# Mutating a nanobody against an FHA domain-containing protein

The target was an FHA domain-containing protein from the Terrabacteria group, or possibly one domain of it: MSSKFGTDPIPALPPTSDLNHLTSNNARLCIISGPQAGITFRLDQIRLVVGRNSPPAVQVDIDLTPCELSSPPMISRRHAELQWVEGELQITDLSSKNGTWVDGEQLTSPAPGLPSAPKVLTTNSKIKFANLETQVVVDGD

The starting binder was a nanobody of 112 residues: EVQLVESGGGLVQAGGSLRLSCVASGITGPLYNMAWYRQPPGNERDWVATILRRERIYADSVKGRFTVSRDNAKNTLYLQMNSLEPEDTATYYCWDQKRKIWGQGTLVTVSS

Predicted structure:
């Protein structure tokens, strides 16, 4: 055994009664369905564009291209945006072709072609990007 | 060089239990963001469970029956499988997402 990581090597963060406390240091998006179920992405930037990379023209921060459930792809190149605003994680649909849902509620915009209003996300929020199921999780908080 | 080696597979009767191990070599530090997957014969690979620093996330089909855990002193990831069903028959693989490394797999056969 070459490290100090024995039977309980990491000091446990105390659990709180508010276990939905997300921060940019502990938040992840976990893929729940499809060929990439089980992988996670860190949500550690102030603004994260979610979608399908199409370099050089479109580069996103969370590339769901490998996560597509079928052909042709249903996730838009710029599908949604995650943003940390004063410590809250928020999601906006970027006028995606096939929609974004949070806990079963579709994000809608005030007019065609405009982004949706932002929706606050918490620990265990379920997000669908088109037909792809995901979940917000906290790692170590 | 990082390697993952699964073991503990075998033949077990329905209703039985089995514990799989995934030994990691060449890793410096704890085994975080690891997962178990399984591939039933002739089928696609399915996700089973993910273990993060504190959180453990399970596919619905195994929730309540399977438990993922970690022993950092032994650089080993475990999958405890209880109440096994014939549908759990598969080759089980561990996965390190940070390093994008699969293990070689261990076969579990659940007979009725």
């Amino acid at each position: 055994m070459s490290s100090k990581f024995g039977t309980d090597p990491i000091p446990a963060l105390p659990p709180t009664s508010d276990l939905n406390h997300l921060t940019s240091n502990n938040a992840r998006l976990c893929i729940i369905s499809g060929p990439q179920a089980g992988i996670t992405f860190r949500l550690d930037q102030i603004r994260l564009v979610v979608g399908r990379n199409s370099p050089p023209a479109v580069q996103v921060d969370i590339d769901l291209t490998p996560c597509e459930l079928s052909s042709p792809p249903m996730i838009s190149r710029r599908h949604a945006e995650l943003q940390w605003v004063e410590g809250e994680l928020q999601i906006t649909d970027l006028s995606s072709k096939n929609g974004t849902w949070v806990d079963g509620e579709q994000l809608t915009s005030p007019a065609p072609g405009l982004p949706s209003a932002p929706k606050v996300l918490t620990t265990n929020s379920k997000i669908k990007f088109a037909n792809l199921e995901t979940q917000v999780v906290v790692d170590g908080d | 060089e990082v390697q993952l080696v699964e073991s503990g597979g075998g033949l077990v009767q329905a209703g039985g239990s089995l514990r799989l191990s995934c030994v990691a070599s060449g890793i410096t530090g704890p085994l975080y963001n690891m997962a178990w997957y399984r591939q039933p014969p002739g089928n696609e690979r399915d996700w089973v469970a993910t273990i993060l620093r504190r959180e453990r996330i399970y596919a619905d089909s195994v929730k309540g029956r399977f438990t993922v855990s970690r022993d950092n002193a032994k650089n080993t990831l475990y999958l405890q499988m209880n109440s096994l069903e014939p549908e759990d028959t598969a080759t089980y693989y561990c996965w390190d997402q940070k390093r994008k490394i699969w293990g070689q797999g261990t076969l579990v056969t659940v007979s009725s």

The site comprised target strand residues R28, C30, G38, I39, T40, R42, V137 and V138, with loop residues I32, A37, D139, G140 and D141. Numbering is sequential along each chain and follows no antibody scheme. However plausible, the structures and binding effects described here are predictions, not measurements.

In each round, a script mutated the best design so far, the incumbent. The first incumbent was the starting nanobody, which could not be placed on the target with confidence.

## Round 1: N to H at position 33

The binder's N33, in CDR1, had no assignable partners before it became histidine. The variant's binding was predicted to be weaker than the incumbent's. Its placement was also uncertain, so no contact explained the decline.

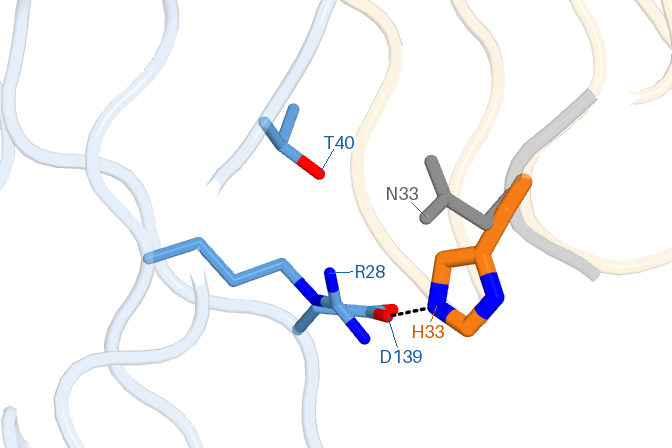
N to H at position 33 with target R28, T40 and D139; close-ups show the old side chain in gray, the new in orange and target residues in blue. In every panel, a dashed line is a polar contact in that particular model; the discussion ignores those that don't recur across predictions.

## Round 2: Q to S at position 97

The binder's Q97, in CDR3, likewise had no known partners. When serine was introduced, the modelled complex was weaker. No reliable pose emerged to suggest why, and the starting design remained the incumbent.

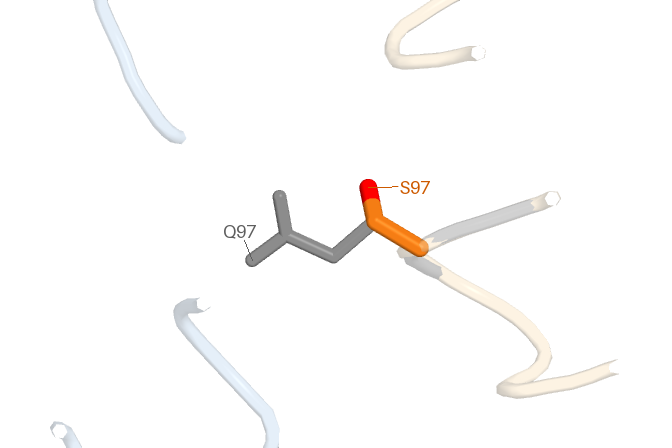
Q to S at position 97, with the old binder laid onto the new pose and no target residue near enough to draw.

## Round 3: E to N at position 55

The binder's E55, in CDR2 and also without defined contacts, became the shorter, neutral asparagine. In predicted binding, this mutation far outperformed the incumbent and was carried forward.

The nanobody now had a credible pose, in which N55 hydrogen-bonded to the backbone of target V138 and, through its own backbone, to target D139. An amide can donate a hydrogen bond where a carboxylate cannot, and removing a negative charge near the target's acidic loop probably helped too.

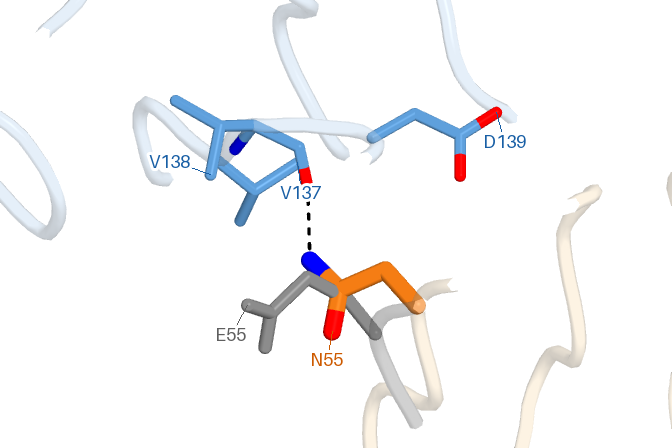
E to N at position 55, with target V137, V138 and D139.

## Round 4: N to S at position 55

Serine replaced the binder's N55, which bonded to target V138 and D139. With this mutation, computed binding came out weaker than the incumbent's. The pose became uncertain, perhaps because the shorter side chain reached the target backbone less readily.

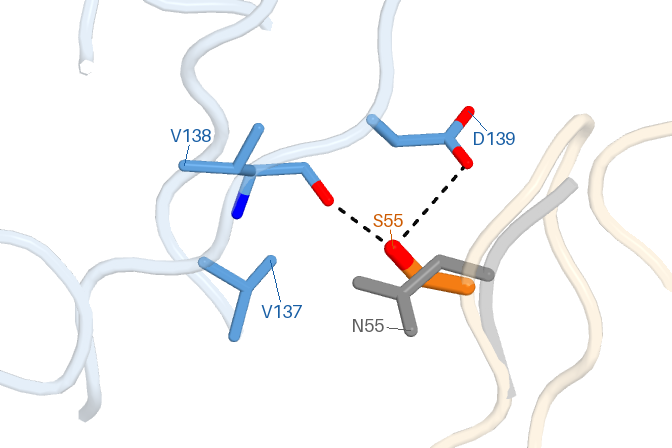
N to S at position 55, with target V137, V138 and D139.

## Round 5: N to Y at position 33, R to L at position 53

The binder's N33 only grazed target R28 and T40, while its R53 made a backbone hydrogen bond to target D139. The variant carrying tyrosine and leucine in their places was predicted to bind far more weakly than the incumbent. It had no dependable pose, and the loss could not be assigned to either mutation.

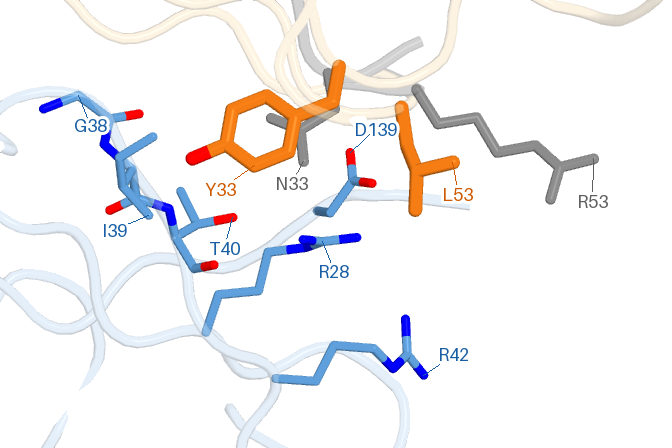
N to Y at position 33 and R to L at position 53, laid onto the earlier pose, with target R28, G38, I39, T40, R42 and D139.

## Round 6: L to F at position 52

The binder's L52, in CDR2, rested against target R28 and D139. When phenylalanine was introduced, the predicted complex was much weaker. The nanobody could no longer be placed reliably, suggesting that a rigid ring fitted poorly where leucine had sat.

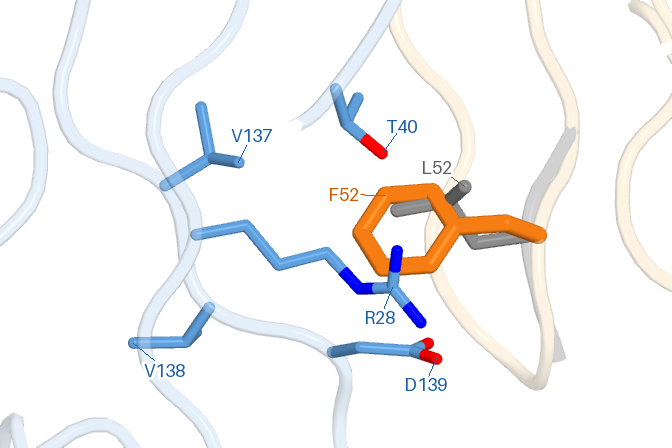
L to F at position 52, laid onto the earlier pose, with target R28, T40, V137, V138 and D139.

## Round 7: L to Y at position 52

The same leucine, lying against target R28 and D139, became tyrosine. This mutation fell far short of the incumbent in computed binding. Again no convincing pose appeared; a hydroxyl able to bond with charged neighbours apparently did not compensate for the ring's bulk.

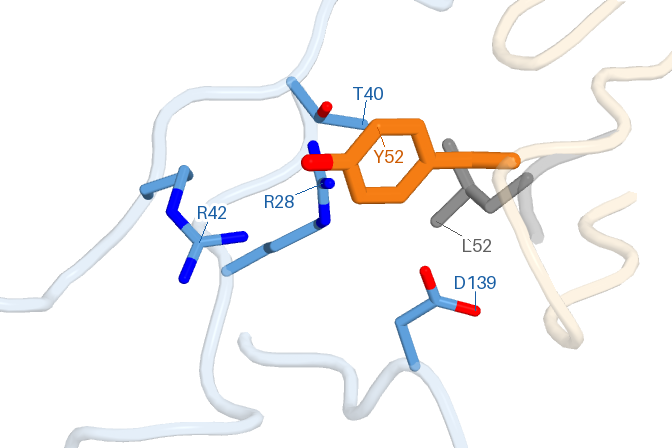
L to Y at position 52, laid onto the earlier pose, with target R28, T40, R42 and D139.

## Round 8: L to F at position 52, R to F at position 54

The binder's L52 touched target R28 and D139, while its R54 made a backbone hydrogen bond to D139 and lay against target G140. With phenylalanine at both positions, predicted binding came out far weaker than the incumbent's. The pose was unresolved. Since F52 alone had already caused a large loss, this revealed little about position 54.

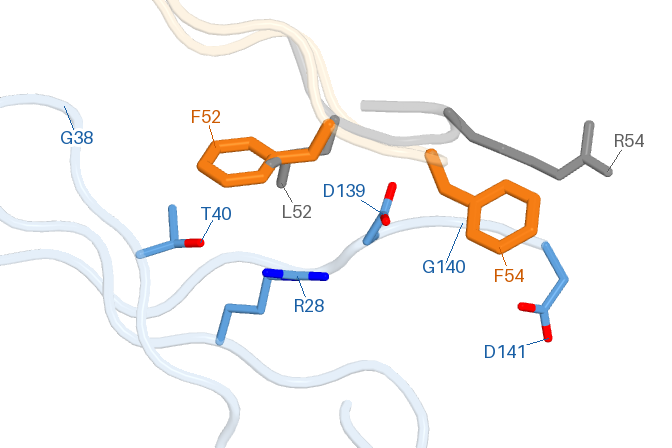
L to F at position 52 and R to F at position 54, laid onto the earlier pose, with target R28, G38, T40 and D139 to D141.

## Round 9: N to E at position 33, K to A at position 98

The binder's N33, which brushed target R28 and T40, became glutamate, and its K98, a CDR3 residue with no lasting target contact, became alanine. This variant's predicted binding was far stronger, and it became the incumbent.

In a shifted pose, E33 lay against target R28 and formed salt bridges with R28 and R42, while binder A98 had no steady partner. Charge complementarity was a likely contributor, but the mutations arrived together and neither could take sole credit.

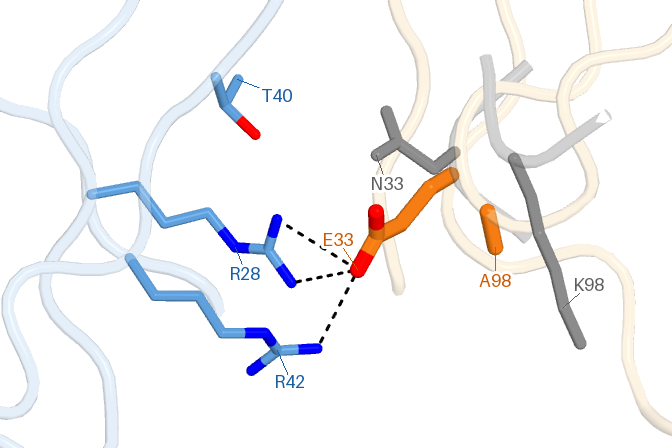
N to E at position 33 and K to A at position 98, with target R28, T40 and R42.

## Round 10: E to N at position 33, N to S at position 55

The binder's E33 paired with target R28 and R42, and its N55 bonded to the backbone of target V138. When asparagine and serine replaced them, the modelled complex was far weaker.

The pose moved, N33 only skimmed target R28 and T40, and binder R54 lost its packing against target G140. The new S55 bonded to target V138 and D139, so the missing salt bridges were a plausible cause, although serine had also been unfavorable alone. This variant differed from the unplaced one of round 4 only by A98, hinting that position 98 mattered indirectly.

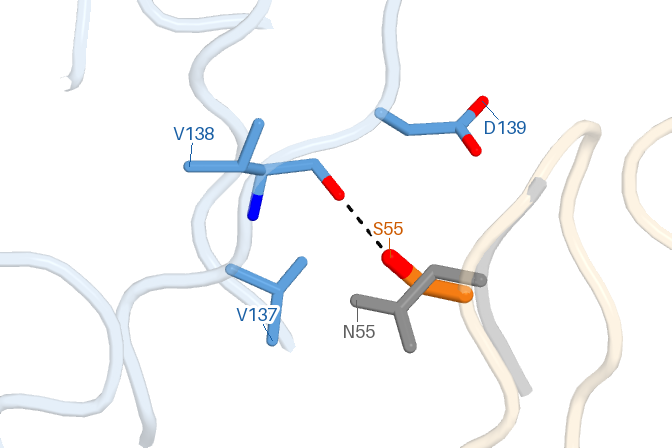
N to S at position 55, with target V137, V138 and D139.

## Round 11: Y to D at position 32

The binder's Y32, in CDR1, had no persistent target contact. Its mutation to aspartate underperformed the incumbent in predicted binding.

D32 found no steady partner either, but the pose changed. Binder T50 lost its hydrogen bond to the backbone of target G38, and binder R53 and R54 lost their backbone bonds to target D139. R53 gained a salt bridge with D139 but approached the like-charged target R42. The cost therefore seemed to arise away from the mutation.

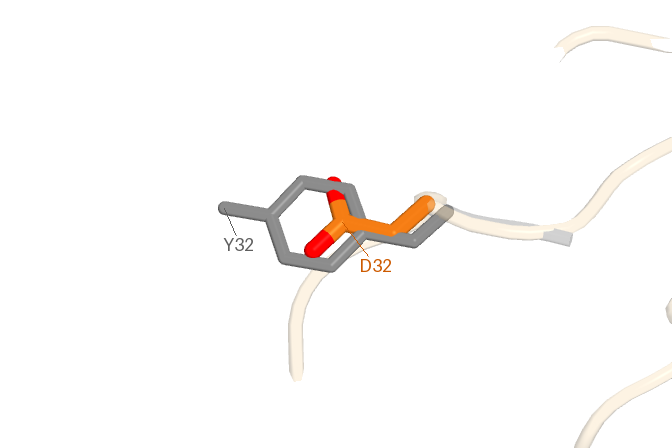
Y to D at position 32, with no target residue near enough to draw.

## Round 12: R to L at position 53

The binder's R53 made a backbone hydrogen bond to target D139 and a salt bridge with target D141. With leucine there, computed binding came out weaker than the incumbent's.

L53 kept the backbone bond and settled against target G140. As the pose shifted, binder R54 exchanged packing against target D141 for target L13 and L19, and binder Q97 lost its bond to the backbone of target T40. The new packing apparently did not repay the lost polar contacts.

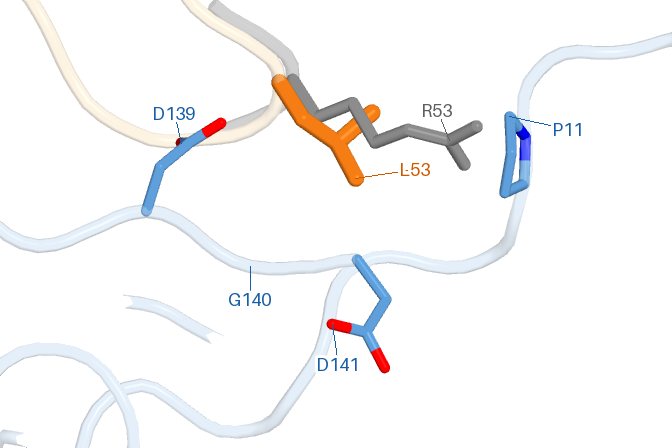
R to L at position 53, the old binder laid onto the new pose, with target P11, D139, G140 and D141.

## Round 13: R to H at position 54

The binder's R54 bonded through its backbone to target D139 and leaned on target G140 and D141. The histidine variant's predicted binding was on par with that of the incumbent, which was retained. Despite a shifted pose, H54 kept the contacts with D139 and G140, suggesting that these did not require arginine.

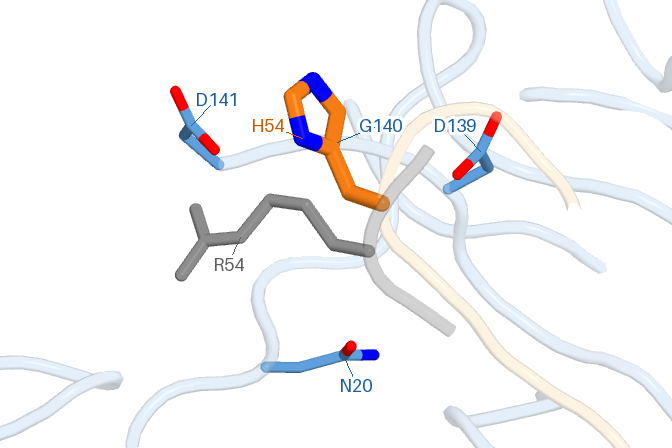
R to H at position 54, with target N20, D139, G140 and D141.

## Round 14: T to F at position 50, N to D at position 55

The binder's T50 and N55 hydrogen-bonded to the target backbone at G38 and V138, respectively. When phenylalanine and aspartate were introduced, the predicted complex was far weaker. No trustworthy pose remained. Neither new side chain could donate a hydrogen bond, and either the added bulk or the added charge might also have been responsible.

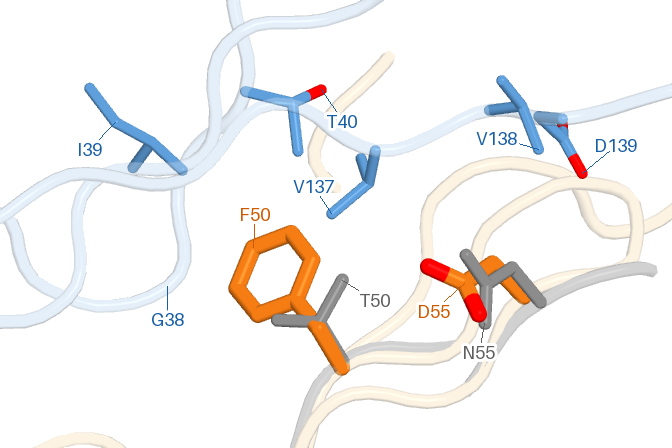
T to F at position 50 and N to D at position 55, laid onto the earlier pose, with target G38 to T40 and V137 to D139.

## Round 15: L to K at position 52

The binder's L52, now nestled against target R28, T40 and D139, became lysine. This mutation trailed the incumbent by a wide margin in predicted binding. The pose was indeterminate. Repulsion from target R28 may have contributed but, taken with the aromatic variants, the result suggested a need for leucine's compact, nonpolar shape.

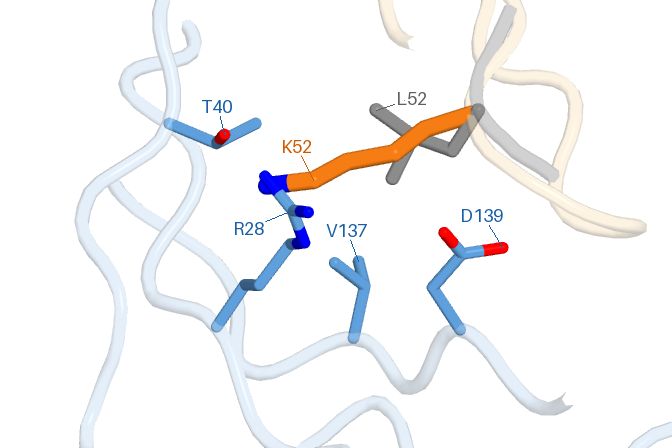
L to K at position 52, laid onto the earlier pose, with target R28, T40, V137 and D139.

## Round 16: E to W at position 33

The binder's E33 lay against target R28 and formed salt bridges with it and target R42. With tryptophan, modelled binding came out far weaker than the incumbent's. The nanobody had no clear placement, plausibly because a bulky, neutral ring could not replace the charge pairing.

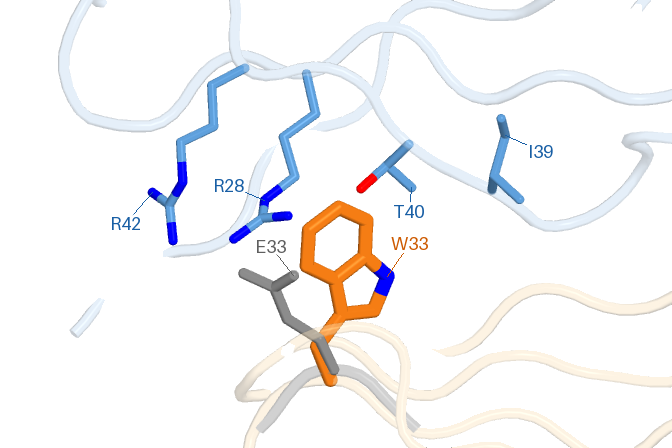
E to W at position 33, laid onto the earlier pose, with target R28, I39, T40 and R42.

## Round 17: Y to D at position 32, R to Q at position 53, R to T at position 56

The binder's Y32 and R56, neither in steady contact with the target, became aspartate and threonine. Its R53, backbone-bonded to target D139 and paired with target D141, became glutamine. Together these mutations outperformed the incumbent in predicted binding and were kept.

In a shifted pose, D32 formed salt bridges with target R28 and R42, despite lying near the like-charged D139. Binder Q53 kept the backbone bond, and T56 had no steady partner. Elsewhere in the binder, R54 took over the salt bridge with target D141, E33 gained a hydrogen bond to target T40, and W47 replaced I57 against target C30.

Since D32 alone had been unfavorable, its effect appeared to depend on its companions. Removing R53 may have avoided the repulsion from target R42 seen in round 11, but no variant isolated this.

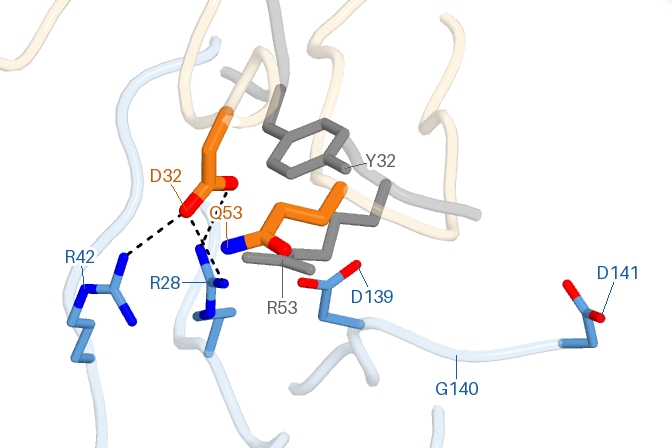
Y to D at position 32 and R to Q at position 53, with target R28, R42, D139, G140 and D141.

## The resulting design

The round 17 variant was the best overall: EVQLVESGGGLVQAGGSLRLSCVASGITGPLDEMAWYRQPPGNERDWVATILQRNTIYADSVKGRFTVSRDNAKNTLYLQMNSLEPEDTATYYCWDQARKIWGQGTLVTVSS

It carried the new residues D32, E33, Q53, N55, T56 and A98. Its interface was modelled with confidence, and its predicted binding was far stronger than the starting nanobody's.

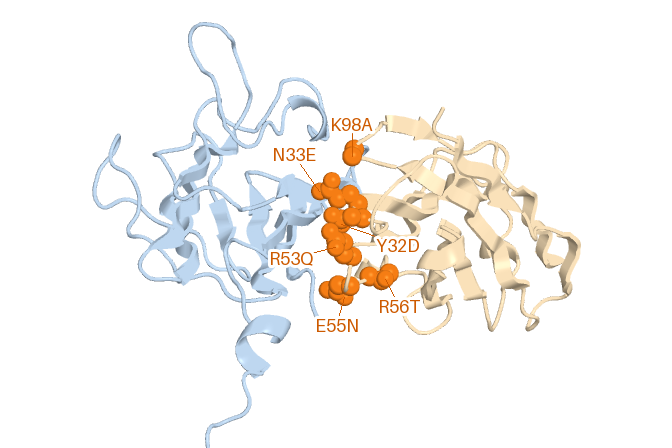
The final complex, with the target in pale blue, the binder in pale orange and side chains that differ from the start as orange spheres.

## What the target wanted from a binder

The predictions favored acidic CDR1 side chains facing target R28 and R42: glutamate at position 33, and aspartate at 32 when accompanied by Q53 and T56.

In CDR2, they favored leucine at 52 against target R28 and D139, and asparagine at 55 against the backbone of target V138, the one mutation to give a large gain alone. The best design also kept a small hydrogen-bond donor, threonine, at 50 for the backbone of target G38. Binder positions 53 and 54 held target D139 through their backbones, and an arginine at one of them could pair with target D141, although histidine was tolerated at 54 beside R53.

Around this core, binder Y37 bonded to the backbone of target A37, W47 covered target C30, I32, A37 and G38, and I57 met target V137; these binder residues were never varied. Binder Q97 lay against target I39 and bonded to the backbone of T40.

The predictions disfavored aromatic residues or lysine at binder position 52, rings at 33, glutamate or serine at 55, leucine at 53 and, in the starting design, serine at 97. On this charged site with its accessible backbone, they favored matched charges and well-placed hydrogen bonds over added hydrophobic bulk.